# Side-chain substitutions in a minibinder against a Cap4-like endonuclease domain

The binder covers a largely hydrophobic patch of helices, along with neighbouring loops and an exposed strand edge, on the CD-NTase associated protein 4-like DNA endonuclease domain-containing protein from Cytophaga hutchinsonii. The 63-residue binder pairs its short opening strand with that edge and lays two helices across the patch.

Target sequence: MYKLFYNVYNILGMGGNAGIRGYLIQTIICVLDTFETDNLWRSVTLEPLDESEKVDIRWKYVDDAVKLCQVKSSENIIRHSAAKKWCEELETHSPNASEYELIVIGNVDEKLSTAKDIGNVKIGEIKPLNVQVLIDQASTKIDKYYENKNKPRISSQVRELIVKALTLEFGTSSSLEKKYLGRILTQNF

Starting binder sequence: MEIKLSGEQILDLIIELNIDDEETVKKFISIVVGITKEGKDKSPEEIMNSVRRFIKRVKEEEQ

This is the structural model for those sequences.
Amino acid sequence: MYKLFYNVYNILGMGGNAGIRGYLIQTIICVLDTFETDNLWRSVTLEPLDESEKVDIRWKYVDDAVKLCQVKSSENIIRHSAAKKWCEELETHSPNASEYELIVIGNVDEKLSTAKDIGNVKIGEIKPLNVQVLIDQASTKIDKYYENKNKPRISSQVRELIVKALTLEFGTSSSLEKKYLGRILTQNF
Amino acid sequence: MEIKLSGEQILDLIIELNIDDEETVKKFISIVVGITKEGKDKSPEEIMNSVRRFIKRVKEEEQ
């Protein structure tokens, strides 16, 4: 099981394919955010088929409110002007949501680094473009949760495995898996 | 995929079921995701109960 996870993780995270890396990162962000949600949400959907292709994550809350999130990552500096364009596209393609969020992964310019929102779209906490750092952040939240429950700590190795297993299971169960599987098959023929 | 269990609810199950080794963690996560896929109409609590019953059966068969 986890040998397969390491092989898939390496292909998705280190293969140099920006689309595949972006999918891995948004999946980890989804996992990470399920630890930070305050239990007012009823469900979260990765790559919802019934939303615009601009929507990466959809949150449904107990009061039927809907939050639509887009995740953008880049190895190059992300400028406020690019973020503004993405925010406008998110709202335009998916009107009538209760909330909109743009999650930016990577280095950003000064204007974006201090932006709380762009129009009606909230700018999420800016995160580094580093898969292992994101996994470590989730591992730390697990450790803190055990501490808050007054339970003996579990090893860092087990915490990391929980995060990786969740990422793998969420990532391989989404509708986006069919797209990446088709690309993999095309590359081998 | 629609995710109905939060990371904290999954951790609550891990703590409750005393899961602390790598092999059991892998089995547990796979079971949780599998039950979640089968239970589109189930509440989070119904999903958690299904996981509890399944893990109890697995532990009994290993004894």

All structures are models, and each outcome comes from comparing computed interfaces, with nothing measured. Every substitution is in the binder and is made on the running best, initially the starting design.

## 1. Positions 6, 10 and 25

This variant changes serine 6 to arginine, isoleucine 10 to valine and valine 25 to isoleucine. Ser6 rests on target Trp41, Ile10 grazes target Leu166, and Val25 packs against target Leu161 and Ile162.

The combination is predicted to weaken binding greatly. No reliable binding geometry emerges, so the loss cannot be traced to a particular contact.

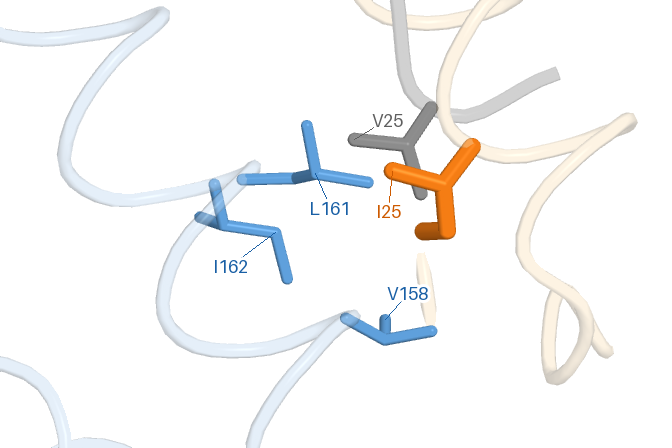
Valine 25 to isoleucine near target Val158, Leu161 and Ile162, with the old side chain gray, the new one orange and target residues blue. Here and below, any dashes link polar atoms that lie close in one sampled model; only those that persist from model to model count as bonds in the text.

## 2. Positions 6, 11 and 15

The substitutions are serine 6 to aspartate, leucine 11 to phenylalanine and isoleucine 15 to lysine. Ser6 touches target Trp41, Leu11 sits among target Phe35, Ile142, Tyr145 and Ile162, and Ile15 meets target Tyr145, Tyr146 and Lys151.

Predicted binding weakens sharply, and the binder's placement becomes uncertain. Phenylalanine may crowd the pocket, or lysine may be repelled by target Lys151.

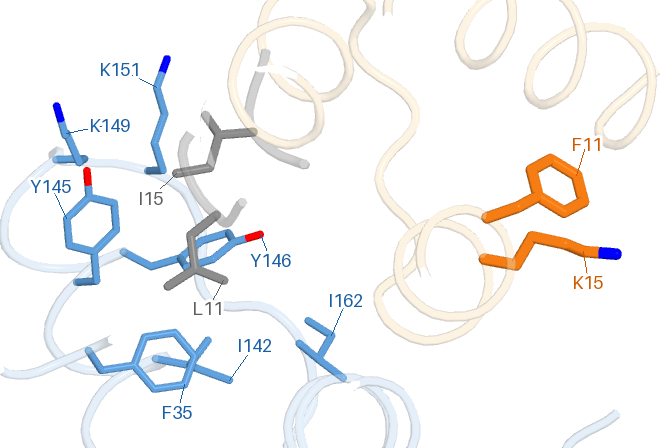
Leucine 11 to phenylalanine and isoleucine 15 to lysine, overlaid on the earlier pose near target Phe35, Tyr145, Tyr146 and Lys151.

## 3. Positions 2 and 20

Here the changes are glutamate 2 to methionine and aspartate 20 to phenylalanine. Glu2 hydrogen-bonds to target Ser43, while Asp20, in a loop, brushes target Ile154 and Val158.

This pair is predicted to weaken binding severely, leaving no dependable pose. Methionine cannot reproduce the glutamate's hydrogen bond, though the loop substitution could equally be responsible.

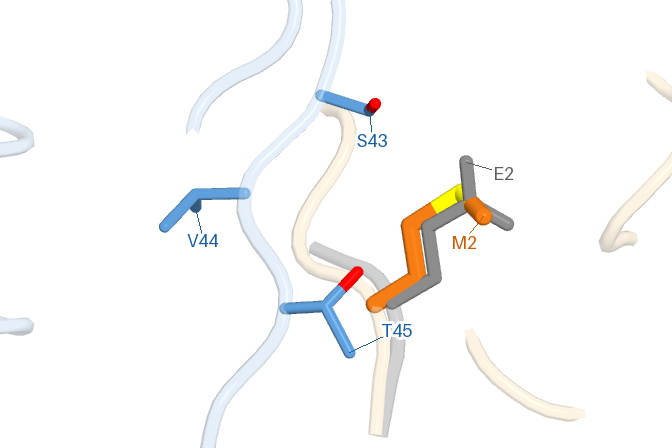
Glutamate 2 to methionine beside target Ser43, Val44 and Thr45.

## 4. Positions 7 and 15

The variant takes glycine 7 to valine and isoleucine 15 to methionine. Gly7 bonds to target Thr34 through its backbone, and Ile15 lies against target Tyr145, Tyr146 and Lys151.

Together they are predicted to strengthen binding greatly, and this becomes the running best. Val7 packs against target Val31, Phe35 and Leu166 and makes backbone hydrogen bonds with Thr34 and Phe35. Met15 keeps the isoleucine's partners and adds target Lys149. Binder Ser6 shifts from target Trp41 to a hydrogen bond with Thr37, and binder Glu8 gains a backbone bond to target Phe35. Valine probably fills a hydrophobic hollow that glycine leaves empty, although neither substitution is tested alone.

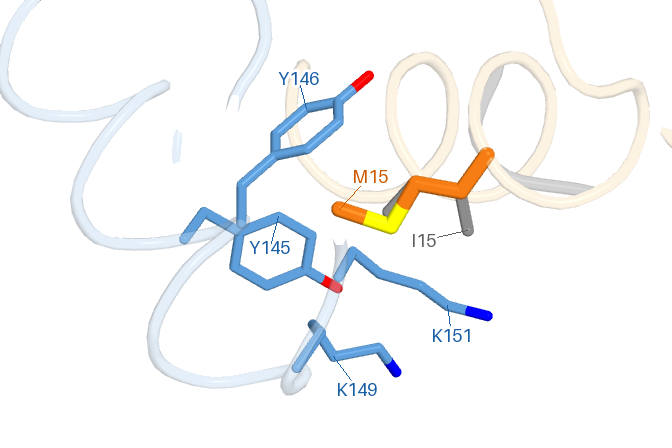
Isoleucine 15 to methionine among target Tyr145, Tyr146, Lys149 and Lys151.

## 5. Positions 2, 5 and 9

Next come glutamate 2 to aspartate, leucine 5 to glutamate and glutamine 9 to methionine. Glu2 bonds to target Ser43, Leu5 skims target Trp41, and Gln9 rests on target Thr37.

The variant is predicted to bind far more weakly and has no well-defined pose. The shorter aspartate may not reach target Ser43, and a charge at position 5 may suit its surroundings poorly.

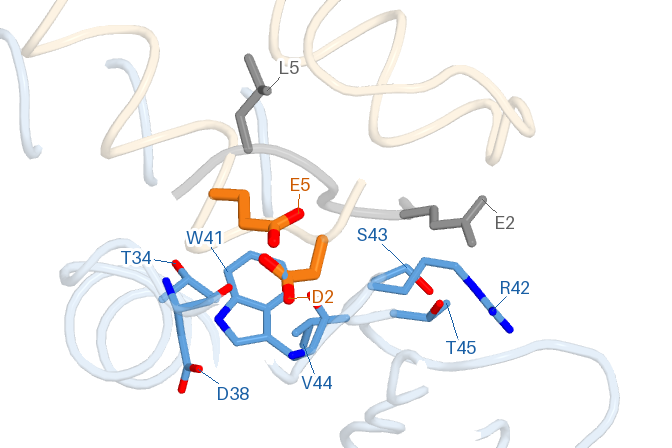
Glutamate 2 to aspartate and leucine 5 to glutamate, overlaid on the earlier pose near target Asp38, Trp41 and Ser43.

## 6. Positions 28 and 53

This variant changes phenylalanine 28 to serine and arginine 53 to glutamate. Neither original residue consistently touches the target.

A large weakening of binding is predicted. The new residues also stay clear of the target. Binder Leu11 loses target Ile162, while binder Ile10 gains packing and binder Lys37 forms a salt bridge to target Glu169. These shifts do not readily explain the result, but removing a large aromatic may disturb the binder's own core.

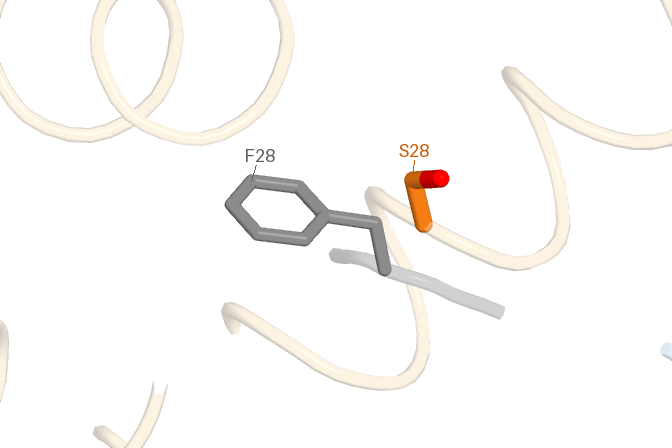
Phenylalanine 28 to serine, with no target residue close enough to draw.

## 7. Positions 8 and 30

The substitutions are glutamate 8 to glutamine and serine 30 to glutamine. Glu8 packs against target Phe35, Glu36 and Tyr145 and hydrogen-bonds to Phe35 and Thr37, with its charge close to that of Glu36. Ser30 grazes target Glu169 and Lys178.

Predicted binding is essentially unchanged. Gln8 keeps the packing and the bonds to the target backbone. It removes the like-charge pairing but loses the bond to target Thr37's side chain, and these effects may cancel. Gln30 only brushes target Glu169.

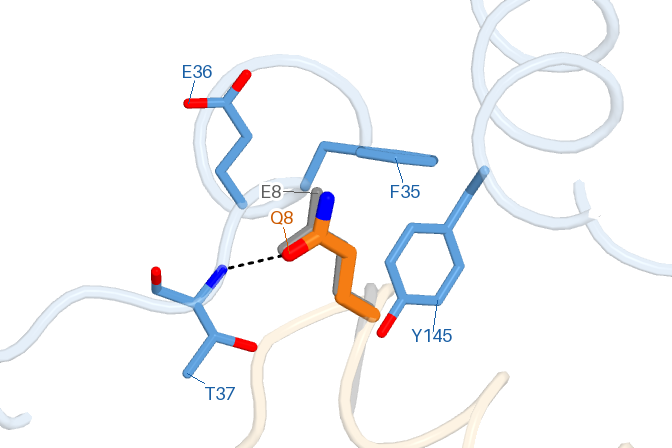
Glutamate 8 to glutamine beside target Phe35, Glu36, Thr37 and Tyr145.

## 8. Positions 8 and 37

Glutamate 8 to glutamine is now paired with lysine 37 to arginine. Glu8 lies along the target's Phe35–Thr37 loop, and Lys37 lightly touches target Thr172.

The pair leaves predicted binding about the same. Gln8 behaves as before, and Arg37 hydrogen-bonds to the backbone of target Glu169 and Thr172. Such peripheral bonds may add little because water can satisfy the same groups.

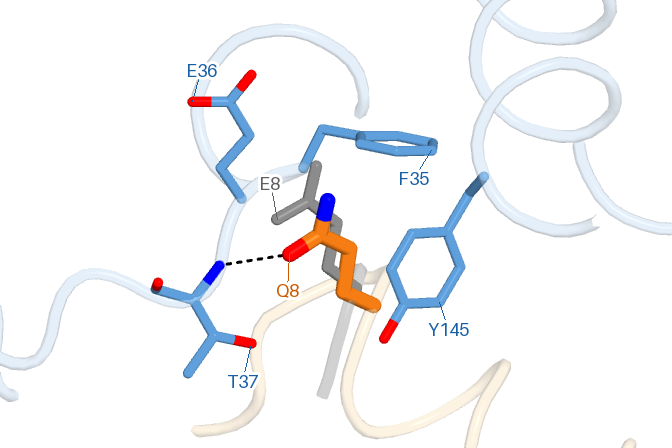
Glutamate 8 to glutamine near target Phe35, Glu36, Thr37 and Tyr145.

## 9. Positions 8, 24 and 57

This variant combines glutamate 8 to glutamine, threonine 24 to lysine and arginine 57 to lysine. Only Glu8 steadily contacts the target, at the same loop and Tyr145.

No appreciable change in binding is predicted. Both lysines remain off the interface, probably facing solvent, and binder Ile3 picks up a contact with target Trp41.

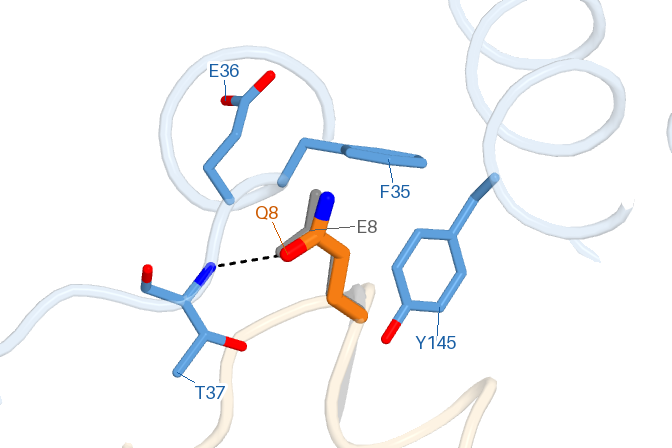
Glutamate 8 to glutamine, shown with target Phe35, Glu36, Thr37 and Tyr145.

## 10. Positions 2, 10 and 22

The changes are glutamate 2 to tryptophan, isoleucine 10 to tryptophan and glutamate 22 to tyrosine. Glu2 bonds to target Ser43, Ile10 grazes target Leu166, and Glu22 rests on target Leu161.

These aromatics are predicted to weaken binding greatly. Trp2 moves to target Ser173, Trp10 packs on target Leu166, and Tyr22 meets target Gln157 and Leu161. Meanwhile, binder Met1 and Ile3 lose their backbone bonds to target Leu46 and Val44. The added bulk appears to dislodge the strand, a cost the new packing does not repay.

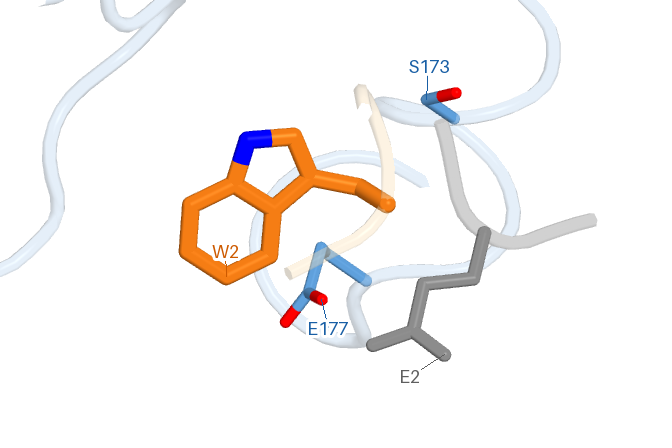
Glutamate 2 to tryptophan near target Ser173 and Glu177, with the old binder overlaid on the new pose.

## 11. Positions 1, 6 and 20

This variant takes methionine 1 to phenylalanine, serine 6 to valine and aspartate 20 to phenylalanine. Met1 pairs with target Leu46 and packs on target Phe170, Ser6 bonds to target Thr37, and Asp20 brushes target Val158.

Binding is predicted to weaken substantially. Phe1 lies on target Ser173, Val6 only skims target Trp41, and Phe20 packs against target Ile154 and Val158. Binder Val7 loses target Val31 and its backbone bonds to Thr34 and Phe35, suggesting that the start of the first helix has slipped from its seat.

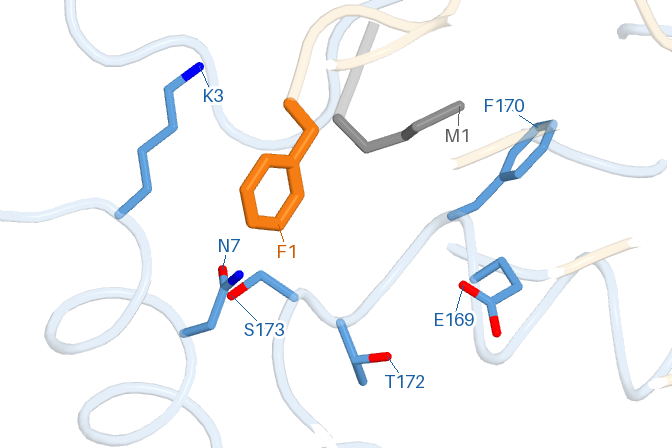
Methionine 1 to phenylalanine near target Glu169, Phe170, Thr172 and Ser173.

## 12. Positions 22 and 30

The substitutions are glutamate 22 to serine and serine 30 to glutamine. Glu22 packs on target Leu161, while Ser30 grazes target Glu169 and Lys178.

Predicted binding holds steady. Ser22 makes only glancing contacts, and Gln30 packs against target Glu169. Either both changes matter little or they offset each other.

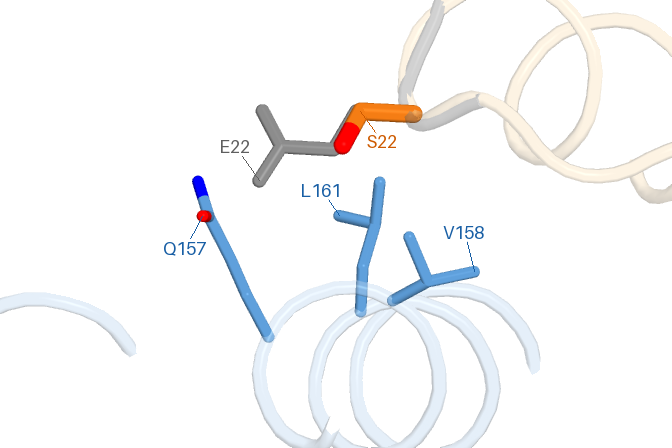
Glutamate 22 to serine near target Gln157, Val158 and Leu161.

## 13. Positions 26, 30 and 36

Here the changes are lysine 26 to leucine, serine 30 to glutamine and threonine 36 to methionine. Lys26 rests on target Leu161, Ser30 brushes target Glu169 and Lys178, and Thr36 has no steady partner on the target.

The set is predicted to strengthen binding and becomes the running best. Leu26 lightly touches target Leu161 and Ala165, Gln30 packs on target Glu169, and Met36 grazes target Phe170. Extra nonpolar surface or a steadier second helix may help, as all three residues favor helices. The contacts are too light to settle this, and Gln30 brings no gain in its earlier combinations.

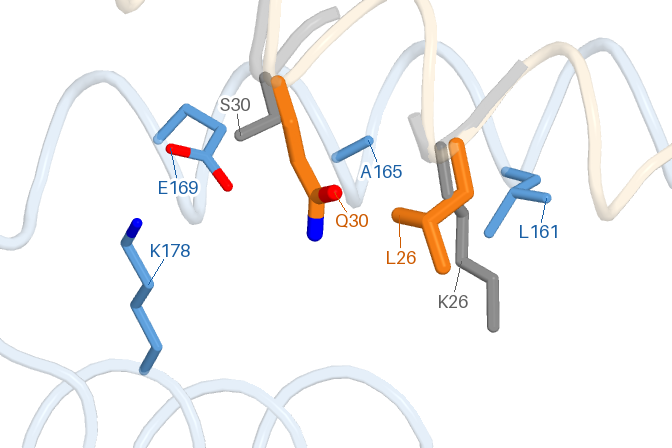
Lysine 26 to leucine and serine 30 to glutamine near target Leu161, Ala165, Glu169 and Lys178.

## 14. Positions 8, 31 and 37

This variant combines glutamate 8 to glutamine, isoleucine 31 to valine and lysine 37 to arginine. Glu8 engages the target's Phe35–Thr37 loop, Ile31 lies off the interface, and Lys37 skims target Glu169 and Thr172.

The predicted effect on binding is negligible. Gln8 keeps most contacts, and Val31 makes none. Arg37 bonds to the backbone of target Glu169 and Thr172 but also approaches the positive charge of target Lys178.

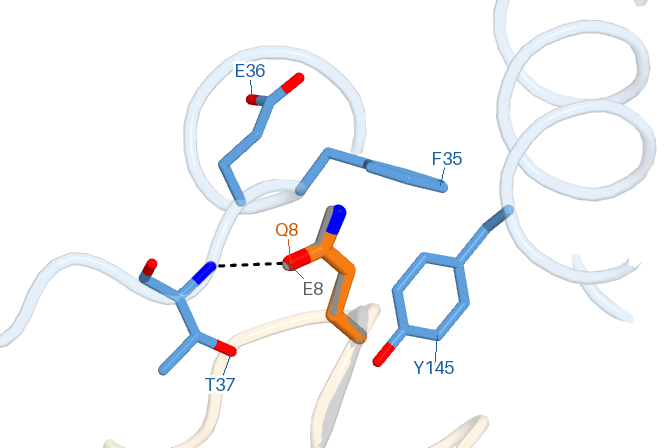
Glutamate 8 to glutamine against target Phe35, Glu36, Thr37 and Tyr145.

## 15. Positions 8, 34 and 60

Glutamate 8 to glutamine accompanies glycine 34 to arginine and glutamate 60 to lysine. Glu8 touches the target loop and Tyr145, whereas Gly34 and Glu60 have no lasting target contacts.

Binding is predicted to stay level. Gln8 retains its packing and backbone bonds, and neither new positive charge finds a partner on the target, which probably explains their indifference.

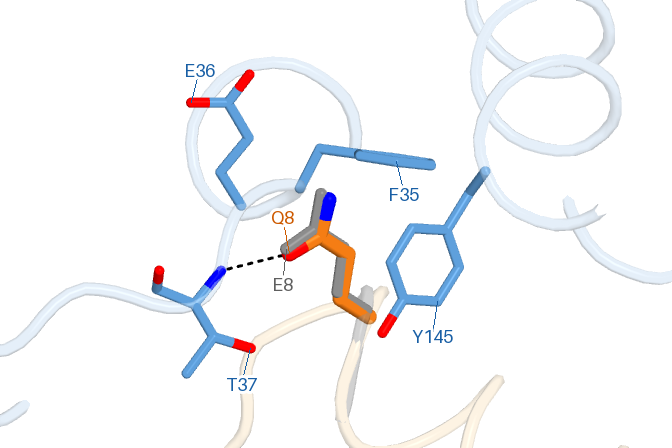
Glutamate 8 to glutamine alongside target Phe35, Glu36, Thr37 and Tyr145.

## 16. Positions 8, 14 and 33

The substitutions are glutamate 8 to glutamine, isoleucine 14 to leucine and valine 33 to glycine. Glu8 lies along the target loop, Ile14 packs on target Ile162, and Val33 meets target Glu169 and Phe170.

Predicted binding barely moves. Gln8 sits as before and Leu14 keeps target Ile162, but Gly33 and binder Gln30 give up packing on target Glu169. New contacts may compensate, as binder Leu11 reaches target Tyr146 and binder Lys37 forms a salt bridge with target Glu169.

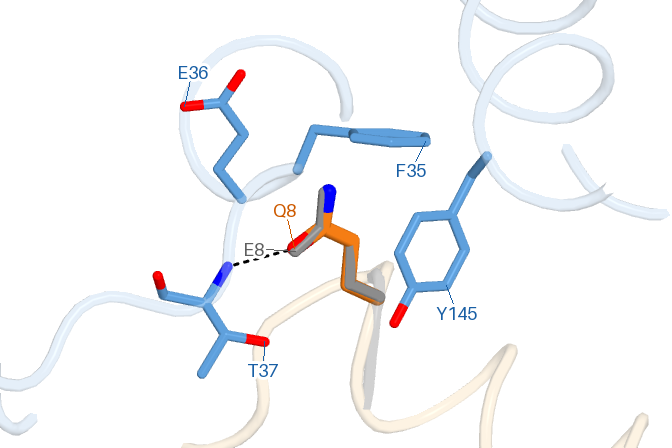
Glutamate 8 to glutamine next to target Phe35, Glu36, Thr37 and Tyr145.

## The best design and what the target wants

Variant 13 is the best overall, carrying Val7, Met15, Leu26, Gln30 and Met36. Its interface is modelled with confidence, and it is predicted to bind far more strongly than the starting design.

Final binder sequence: MEIKLSVEQILDLIMELNIDDEETVLKFIQIVVGIMKEGKDKSPEEIMNSVRRFIKRVKEEEQ

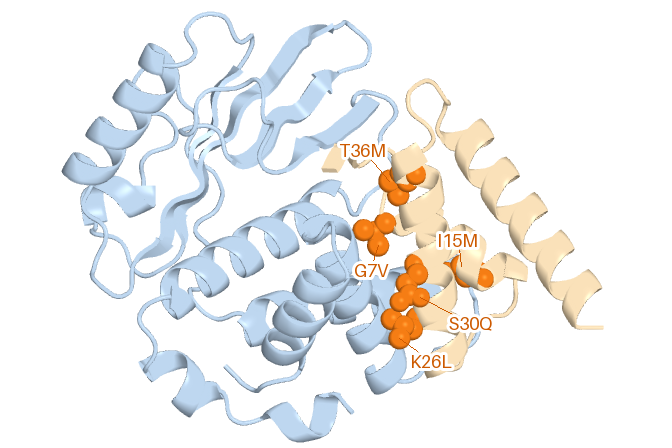
The final complex, with the target pale blue, the binder pale orange and side chains that differ from the start as orange spheres.

The predictions favor aliphatic side chains along the binder's first helix: valine at 7 against target Val31, Phe35 and Leu166, leucine at 11 in the pocket beside target Ile142, isoleucine or leucine at 14, and methionine at 15 across target Tyr145 and Tyr146. On the second helix, binder Val25 and Ile29 cover the nonpolar face around target Ile162, and the combination of Leu26, Gln30 and Met36 is favored at the margin.

Polar contacts frame this patch. Binder Ile3 pairs with the backbone of target Val44, Glu2 bonds to target Ser43, Ser6 to target Thr37, and Asp12 to target Tyr145 and Lys149. Binder position 8 accepts glutamate or glutamine, and the lysines and arginines added away from the interface bring no predicted gain.

The predictions disfavor variants that replace binder Glu2 or Ser6, put bulky aromatics at positions 1, 2, 10, 11 or 20, or remove Phe28. Each of these changes comes with others, so the warnings apply to the combinations and do not establish any single cause.